# Mutational analysis of an antibody Fv against an amino acid aminotransferase

A tyrosine in a surface loop, immediately following a lysine and an aspartate, marked the site addressed on this target, an amino acid aminotransferase from Bacteroidota (possibly a single domain of it). All structures and binding outcomes described here were predicted by computation, and none came from an assay.

Target sequence: MKKLFILLCMTVSSFVASAQSANTFGKEINDKKAIEASALPAKMGDKTEMEAKVSGTVESVCQVKGCWMKVKLDNGETMRVMFKDYGFFVPKDIAGKTVVFEGEAQKKMVPVEHLQHYAKDAGQSKEEIAKITEPKQELTFIADGVLVK

Starting antibody Fv: VH: DVQLQESGPSLVKPSQTLSLTCSVTGDSVTTGAWSWIRKFPGNRLEYMGFVFADGDKSYNPSLKSRISITRDTSKNQYYLDLNSVTTEDTATYYCANSAYEYWGQGTLVTVSA VL: DIVLTQSPATLSVTPGNSVSLSCRASQSVKDNLHWYQQKSHESPRLLIKYAKERLSGIPSRFSGSGSGTDFTLSINSVETEDFGMYFCQQDYKKPYTFGGGTKLEIK

The predicted pose of the binder on its target:
Amino acid sequence: MKKLFILLCMTVSSFVASAQSANTFGKEINDKKAIEASALPAKMGDKTEMEAKVSGTVESVCQVKGCWMKVKLDNGETMRVMFKDYGFFVPKDIAGKTVVFEGEAQKKMVPVEHLQHYAKDAGQSKEEIAKITEPKQELTFIADGVLVK
Amino acid sequence: DVQLQESGPSLVKPSQTLSLTCSVTGDSVTTGAWSWIRKFPGNRLEYMGFVFADGDKSYNPSLKSRISITRDTSKNQYYLDLNSVTTEDTATYYCANSAYEYWGQGTLVTVSA
Amino acid sequence: DIVLTQSPATLSVTPGNSVSLSCRASQSVKDNLHWYQQKSHESPRLLIKYAKERLSGIPSRFSGSGSGTDFTLSINSVETEDFGMYFCQQDYKKPYTFGGGTKLEIK
């Protein structure tokens, strides 16, 4: 995984990169040609994986270190967005903001241990975590980069 | 400030298990991912594998049956075990964080009878 | 496995001159190609990520270009501190792989 450090810039030559680096995490990306997150399931169709650039609203972020976020879909559904190889993190306080992210959408079976880990990271109680006993097929996303608007 | 430090034996006999420790300060092994990489004589670098915060592991298939990467969260350390070594496992071993921005200084392990 | 072929294996240069180091991938890695420097007795140092993104603190004389299968690391006006090994690395498809390296040495 890679960390994007926004080191202070002593030079004017980082003018454009600094502006995007301040709100860009992981790979530097822009917001051009992003599809809405709510359209992603339909665009995916029967595929189990698909590369995409997506725009959506953050519902929640991992409160441990910002190592995943949930992005709103339709009908109260959410999609977990993870970051490639845990190589970067997003700010923990971006719920409600619009993000653009680029990477790969996946439909996969998520094991019980992973679901419990995510619930713990989200601050759920031991009682709530203990109710997670079965794996679940989920739409997930592995992002190479995130732009926070 | 994140720092990583490898420790372990510098000499291992063939057929034994090579065991190394990476001690981490300035960050927690319970978040992110933590890797092992090695550099052979002749400057060839090879990714060995990762341990992830969610408990998953990802190993180079060339090492699949021989490699184990584990962690001890109470000591903030993670470990490499490489079973059944041969002289071809002689290399400098590095631990590194997921972003590859922080590397240990490396430790030379020689496999020799 | 994706093979990264670096050329030349050794590049001798007088300080002040400019050089280009090549990395070719056996299949497309898109932009998932990164450049490292390793000086004698040091750990690898990440210089360029995603083919073109120079890390903070890396001198502007270093630049990266390319996409897909053909990548170049350029060093304008080589300085004495630049001598050492240079590796490309891909993280597009597991297992992640490194190139064989280019040794940059004083002429």

Residues were numbered sequentially along each chain, not by an antibody scheme. In the starting model, heavy-chain F52, A53, D54 and S98 surrounded target Y86, while light-chain D91 and Y96 met the adjacent target K84 and D85. Salt bridges joined heavy-chain D27 to target K65, light-chain K30 to target E51, and light-chain D31 to target K27. Each mutant was built on the best design so far and compared with it, and its mutations were kept only if it scored higher.

## 1. Heavy-chain positions 98, 99 and 101

Three mutations in CDR-H3, S to V at position 98, A to V at 99 and E to Q at 101, sent computed binding sharply down. Heavy-chain S98 had hydrogen-bonded to the backbone of target Y86, A99 had grazed target G87, and E101 had lacked a steady partner. The mutant could not be placed reliably. Valine lacks serine's hydroxyl, a possible cause that the combination left unresolved.

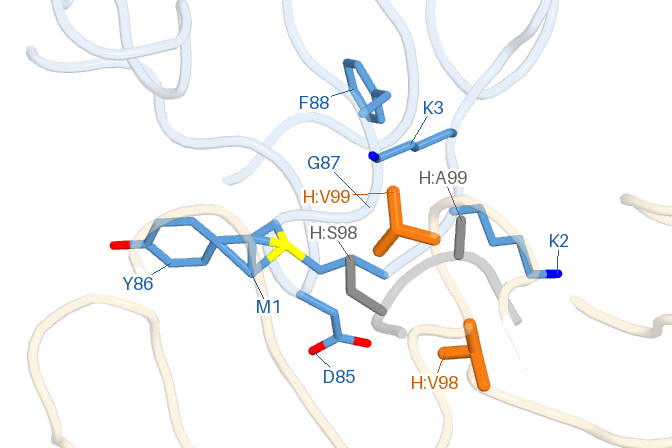
Heavy-chain S to V at 98 and A to V at 99, overlaid on the earlier pose near target D85, Y86 and G87, with old side chains gray, new ones orange and target residues blue. Only one of the repeated predictions is pictured each time, with dashes for its possible hydrogen bonds; a bond that most other predictions lack is treated as absent in the text.

## 2. Heavy-chain position 55

With G to P at position 55, in CDR-H2, the Fv was predicted to bind far worse. The glycine had made no lasting target contact, yet no dependable complex emerged without it. Proline restricts the backbone and may have distorted the turn that presented heavy-chain residues 52 to 54 to target Y86.

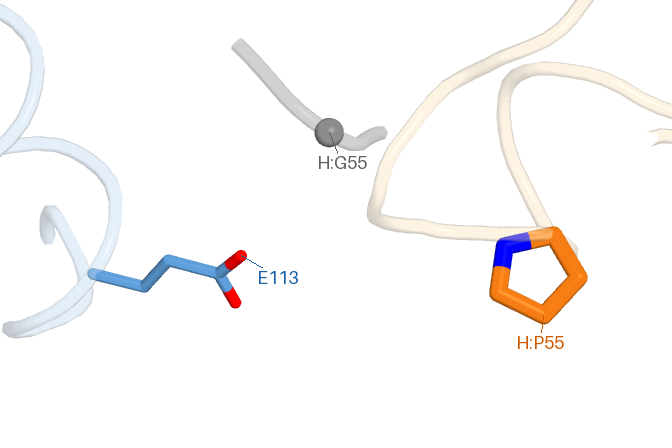
Heavy-chain G to P at 55, overlaid on the earlier pose near target E113.

## 3. Heavy-chain positions 32 and 56, light-chain position 94

This mutant combined heavy-chain G to Y at position 32 and D to S at 56 with light-chain K to N at 94, and scored far below the starting design. Heavy-chain G32 had lightly touched target Y86 and F89, heavy-chain D56 had hydrogen-bonded to target H114, and light-chain K94 had skimmed target D85. The new binding geometry was uncertain. Crowding by the added tyrosine was one possible explanation.

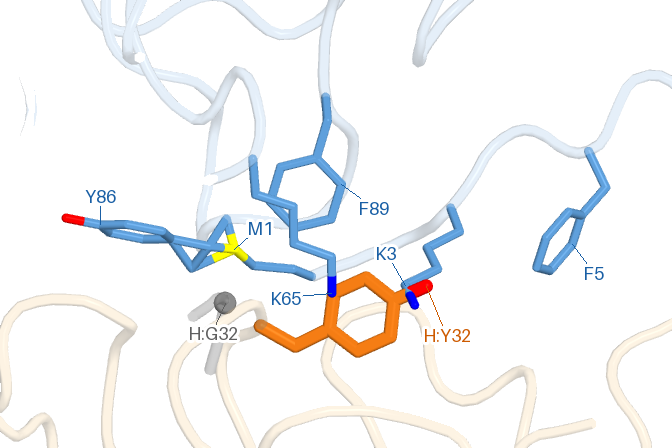
Heavy-chain G to Y at 32, overlaid on the earlier pose near target K65, Y86 and F89.

## 4. Heavy-chain positions 27 and 52, light-chain position 96

Heavy-chain D to G at position 27 and F to L at 52, with light-chain Y to F at 96, made the Fv much less likely to bind, by the model. The mutations removed, respectively, the charge paired with target K65, the ring against target D85 and Y86, and the hydroxyl bonded to target K84 and D85. No reliable structure resulted, and any of these losses could have mattered.

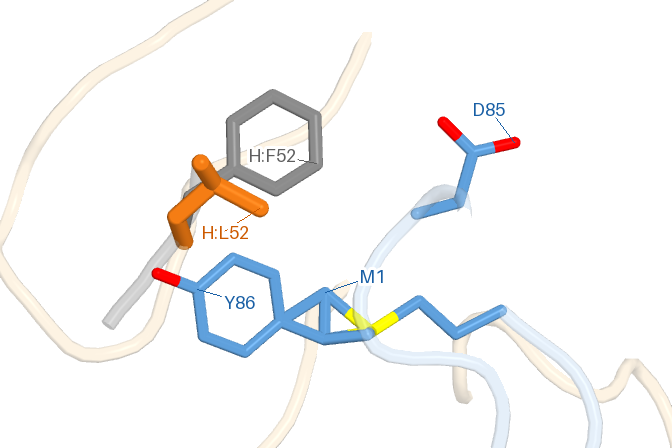
Heavy-chain F to L at 52, overlaid on the earlier pose near target D85 and Y86.

## 5. Heavy-chain position 101

Computed binding fell steeply after E to L at position 101, in CDR-H3. The glutamate had no consistent target partner and the mutant had no trustworthy placement, so contacts did not explain the result. A role in supporting the loop's shape was conceivable.

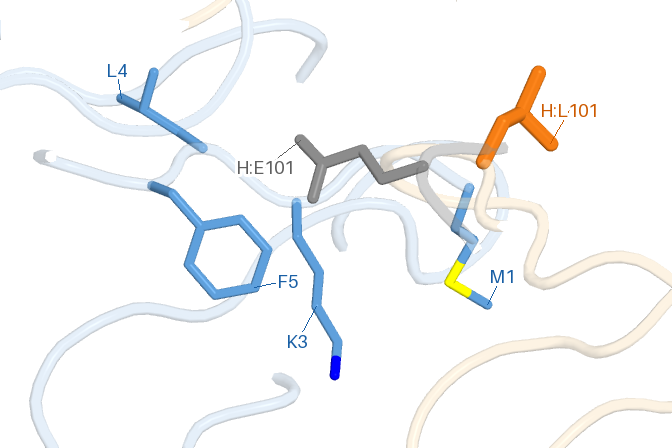
Heavy-chain E to L at 101, overlaid on the earlier pose near target K3, L4 and F5.

## 6. Light-chain position 31

The mutant carrying D to S at position 31, in CDR-L1, scored below the starting design. The salt bridge to target K27 disappeared and the pose shifted, leaving the serine against target Q106 and K108 and hydrogen-bonded to the K107 backbone. Heavy-chain F52 also lost its packing with target Y86, suggesting that the charge pair had helped orient the whole Fv.

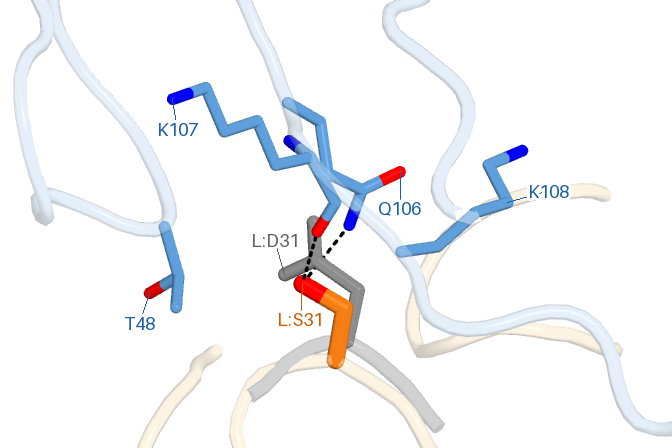
Light-chain D to S at 31 near target Q106, K107 and K108, with the old binder overlaid on the new pose.

## 7. Heavy-chain position 54

After D to N at position 54, in CDR-H2, the Fv was predicted to bind better. The aspartate had hydrogen-bonded to target Y86 and rested against target H117. In a shifted pose, asparagine kept the bond and lay against Y86 itself, while light-chain K30 gained packing with target E51. A neutral amide may have been easier to bury beside the ring than a carboxylate. The mutation was carried forward.

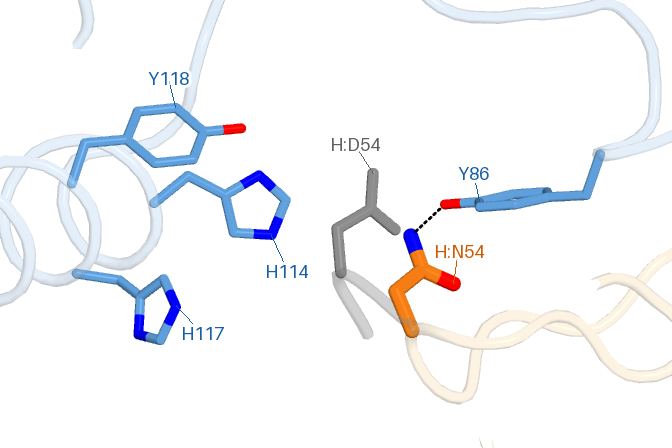
Heavy-chain D to N at 54, with target Y86, H114, H117 and Y118.

## 8. Heavy-chain position 31, light-chain positions 53 and 96

Heavy-chain T to D at position 31, with light-chain E to Q at 53 and Y to K at 96, lowered computed binding. Heavy-chain D31 still touched target K65 but lacked the threonine's hydrogen bond. Light-chain Q53 kept a bond to the backbone of target E28 and added one to that of G26. Light-chain K96 exchanged hydrogen bonds to target K84 and D85 for a salt bridge with D85. Complementary charges were apparently insufficient in this combination.

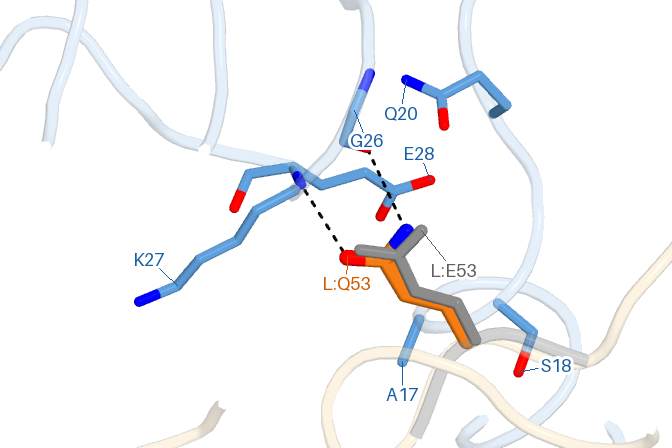
Light-chain E to Q at 53 near target G26, K27 and E28, with the old binder overlaid on the new pose.

## 9. Light-chain positions 53, 91 and 92

A mutant with E to Q at position 53, D to S at 91 and Y to K at 92 scored above the best design so far. The first two mutations removed negative charges near target E28 and D85 while preserving backbone-mediated hydrogen bonds with target E28 and K84. The third replaced a hydrogen bond to target E51 with a salt bridge. Target K84 also gained a bond to light-chain N32 and lost one to light-chain Y96. Better charge matching was a plausible cause, although no mutation was isolated. All three were retained.

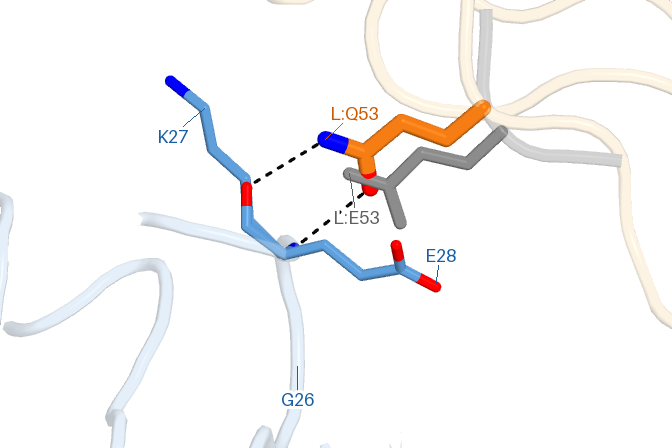
Light-chain E to Q at 53, with target G26, K27 and E28.

## 10. Light-chain positions 50, 94 and 96

By the model, binding became far less likely with Y to Q at position 50, K to Y at 94 and Y to Q at 96. Light-chain Y50 had lain against target K27, while light-chain K94 and Y96 had held target D85 through a salt bridge and a hydrogen bond. With two rings and a charge replaced together, no credible pose remained and the cause could not be assigned.

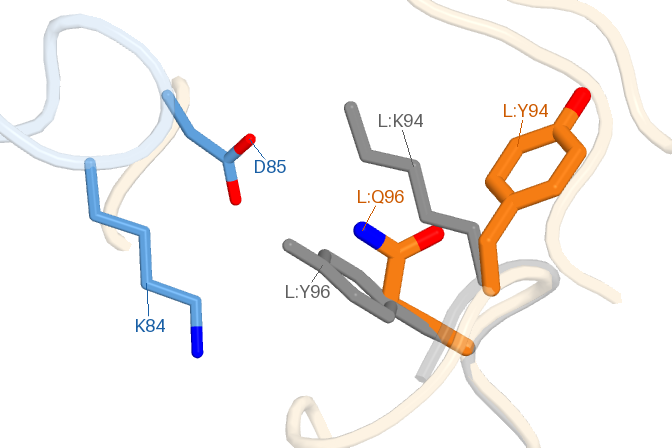
Light-chain K to Y at 94 and Y to Q at 96, overlaid on the earlier pose near target K84 and D85.

## 11. Light-chain position 96

On its own, Y to W at position 96, in CDR-L3, brought computed binding down. Tryptophan still leaned on target D85 but did not reproduce the hydrogen bond, and heavy-chain S98 lost its packing with the same aspartate. The position seemed to need both ring and hydroxyl, consistent with the earlier mutants carrying F, K or Q there.

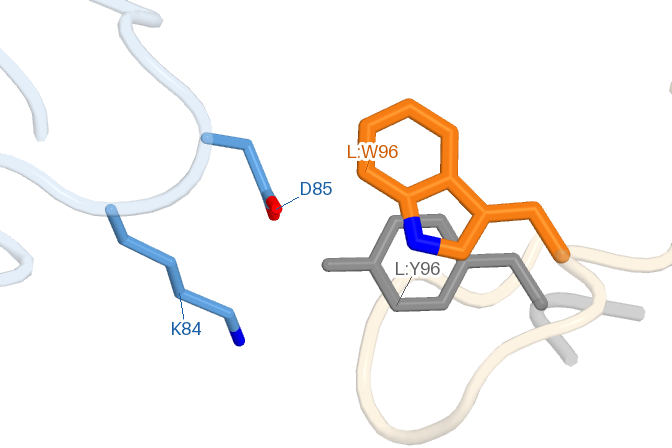
Light-chain Y to W at 96, with target K84 and D85.

## 12. Heavy-chain position 54, light-chain positions 50 and 91

Combining heavy-chain N to V at position 54 with light-chain Y to E at 50 and S to E at 91 gave an Fv predicted to bind much worse. In the parent model, these residues had respectively brushed target Y86, rested on target K27 and bonded through the backbone to target K84. The mutant's placement was unreliable, perhaps because two new carboxylates faced a site with several acidic residues.

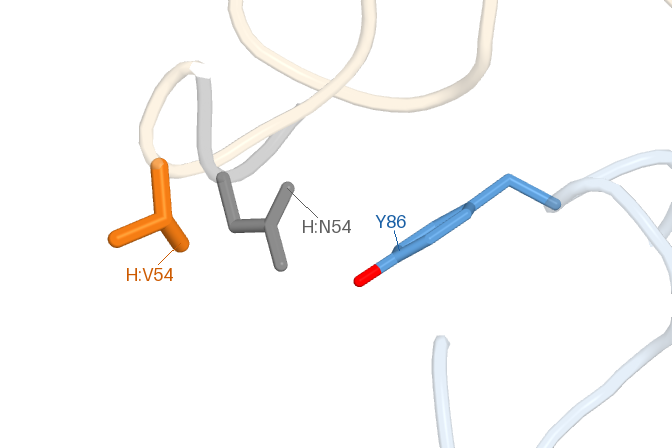
Heavy-chain N to V at 54, overlaid on the earlier pose near target Y86.

## 13. Light-chain position 50

Taken alone, Y to E at position 50, in CDR-L2, scored far below the best design so far. Like tyrosine, glutamate lay against target K27, but it formed no salt bridge. The small contact changes did not explain so large a drop. Loss of the broad aromatic surface, or added charge near target D144, may have contributed.

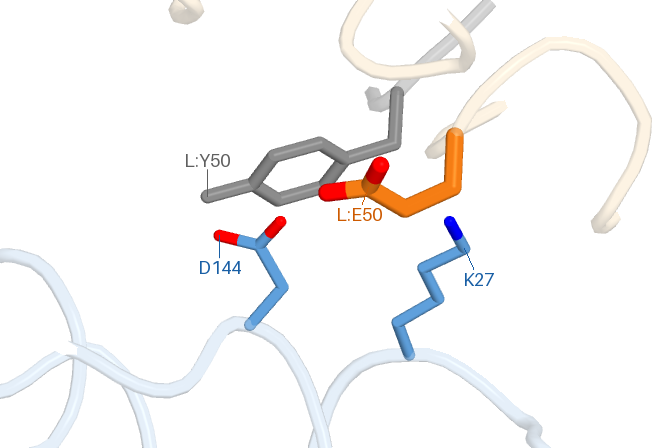
Light-chain Y to E at 50, with target K27 and D144.

## 14. Heavy-chain position 32

The model rated the Fv less likely to bind after G to D at position 32, in CDR-H1. Glycine had only grazed target Y86 and F89, whereas aspartate pressed against F89. The added contact probably failed to repay the cost of placing a larger, charged residue beside aromatic rings.

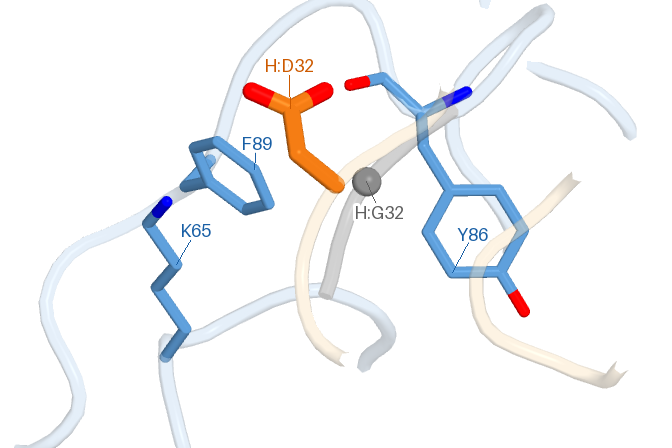
Heavy-chain G to D at 32 near target K65, Y86 and F89, with the old binder overlaid on the new pose.

## 15. Heavy-chain positions 52 and 98, light-chain position 96

Heavy-chain F to Y at position 52 and S to V at 98, with light-chain Y to Q at 96, greatly reduced computed binding. Heavy-chain Y52 kept the ring contacts and added a hydrogen bond to target D85. However, heavy-chain V98 lost the serine's bonds to the backbone of target D85 and Y86, and light-chain Q96 scarcely reached D85. These losses appeared to outweigh the new bond.

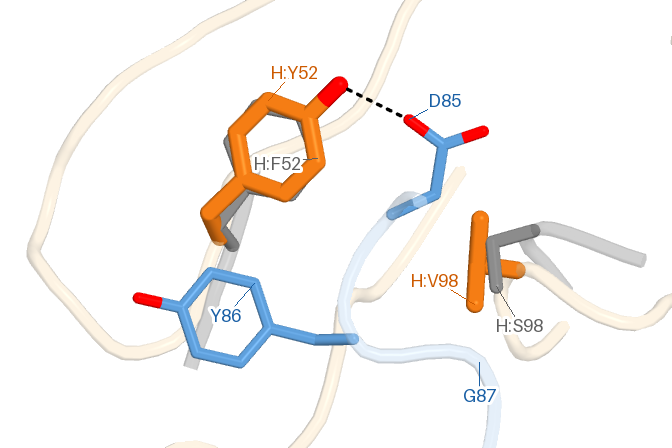
Heavy-chain S to V at 98 and F to Y at 52, with target D85, Y86 and G87.

## 16. Heavy-chain position 33

With A to G at position 33, in CDR-H1, computed binding went up. Both residues made only marginal contact with target D85 and Y86, so local contacts offered no explanation. Light-chain S91 gained a further hydrogen bond to target K84, and removing the methyl group may have let the target loop settle more favorably. The mutation was kept.

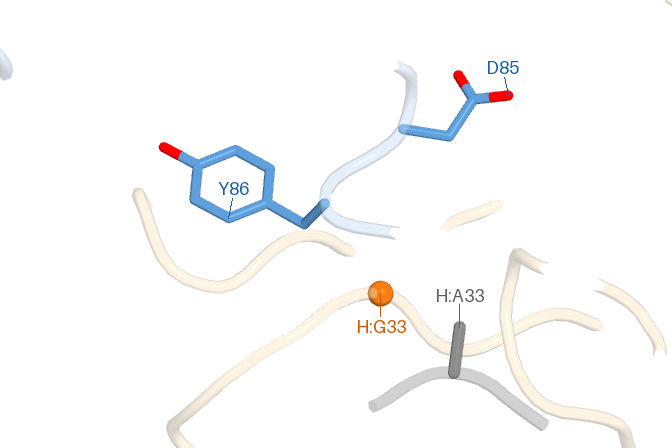
Heavy-chain A to G at 33, with target D85 and Y86.

## 17. Heavy-chain positions 52 and 98, light-chain position 50

A mutant bearing heavy-chain F to N at position 52 and S to V at 98, plus light-chain Y to L at 50, was predicted to bind far worse. In a shifted pose, heavy-chain N52 touched target Y86 but no longer D85, and heavy-chain V98 lost the hydrogen bond to the D85 backbone. Light-chain L50 retained target K27 but not D144. Each position gave up a contact, and their effects could not be separated.

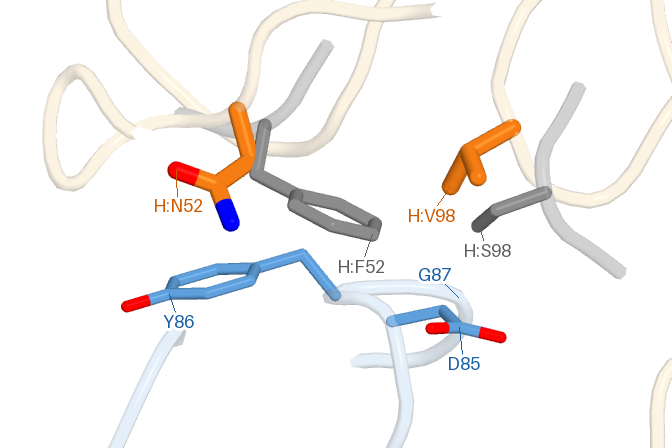
Heavy-chain S to V at 98 and F to N at 52, with target D85, Y86 and G87.

## The resulting design and the preferences of the site

Mutant 16 was the best design overall and scored far above the start, with a confidently predicted interface. It carried heavy-chain A to G at 33 and D to N at 54, and light-chain E to Q at 53, D to S at 91 and Y to K at 92.

Final sequence: VH: DVQLQESGPSLVKPSQTLSLTCSVTGDSVTTGGWSWIRKFPGNRLEYMGFVFANGDKSYNPSLKSRISITRDTSKNQYYLDLNSVTTEDTATYYCANSAYEYWGQGTLVTVSA VL: DIVLTQSPATLSVTPGNSVSLSCRASQSVKDNLHWYQQKSHESPRLLIKYAKQRLSGIPSRFSGSGSGTDFTLSINSVETEDFGMYFCQQSKKKPYTFGGGTKLEIK

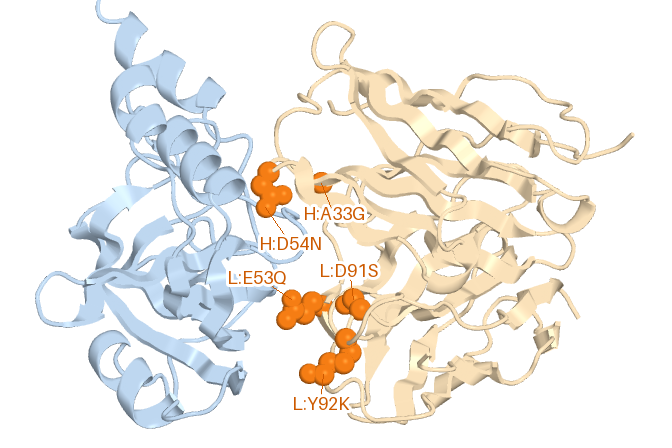
The final complex, with the target pale blue, the binder pale orange and side chains differing from the start as orange spheres.

The predictions favored a binder that enclosed target K84, D85 and Y86. Around Y86, this meant an aromatic ring at heavy-chain 52, a neutral amide at 54 and glycines at 32 and 33. Target D85 was best served by hydroxyls from heavy-chain S98 and light-chain Y96 and the charge of light-chain K94, and target K84 by the neutral, polar light-chain N32 and S91. The evidence for heavy-chain 52 and 98 and light-chain 53, 91, 92 and 94 came only from combined mutations, and light-chain 32 was never varied.

Further out, the model preferred light-chain D31 and Y50 at target K27. The best design also placed light-chain lysines 30 and 92 at target E51, neutral light-chain Q53 at target E28, and heavy-chain D27 at target K65. The predictions argued against adding carboxylates beside the target's acidic or aromatic residues, giving up hydroxyls bonded to the central loop, and placing proline at heavy-chain 55 or leucine at heavy-chain 101, even though neither position steadily touched the target.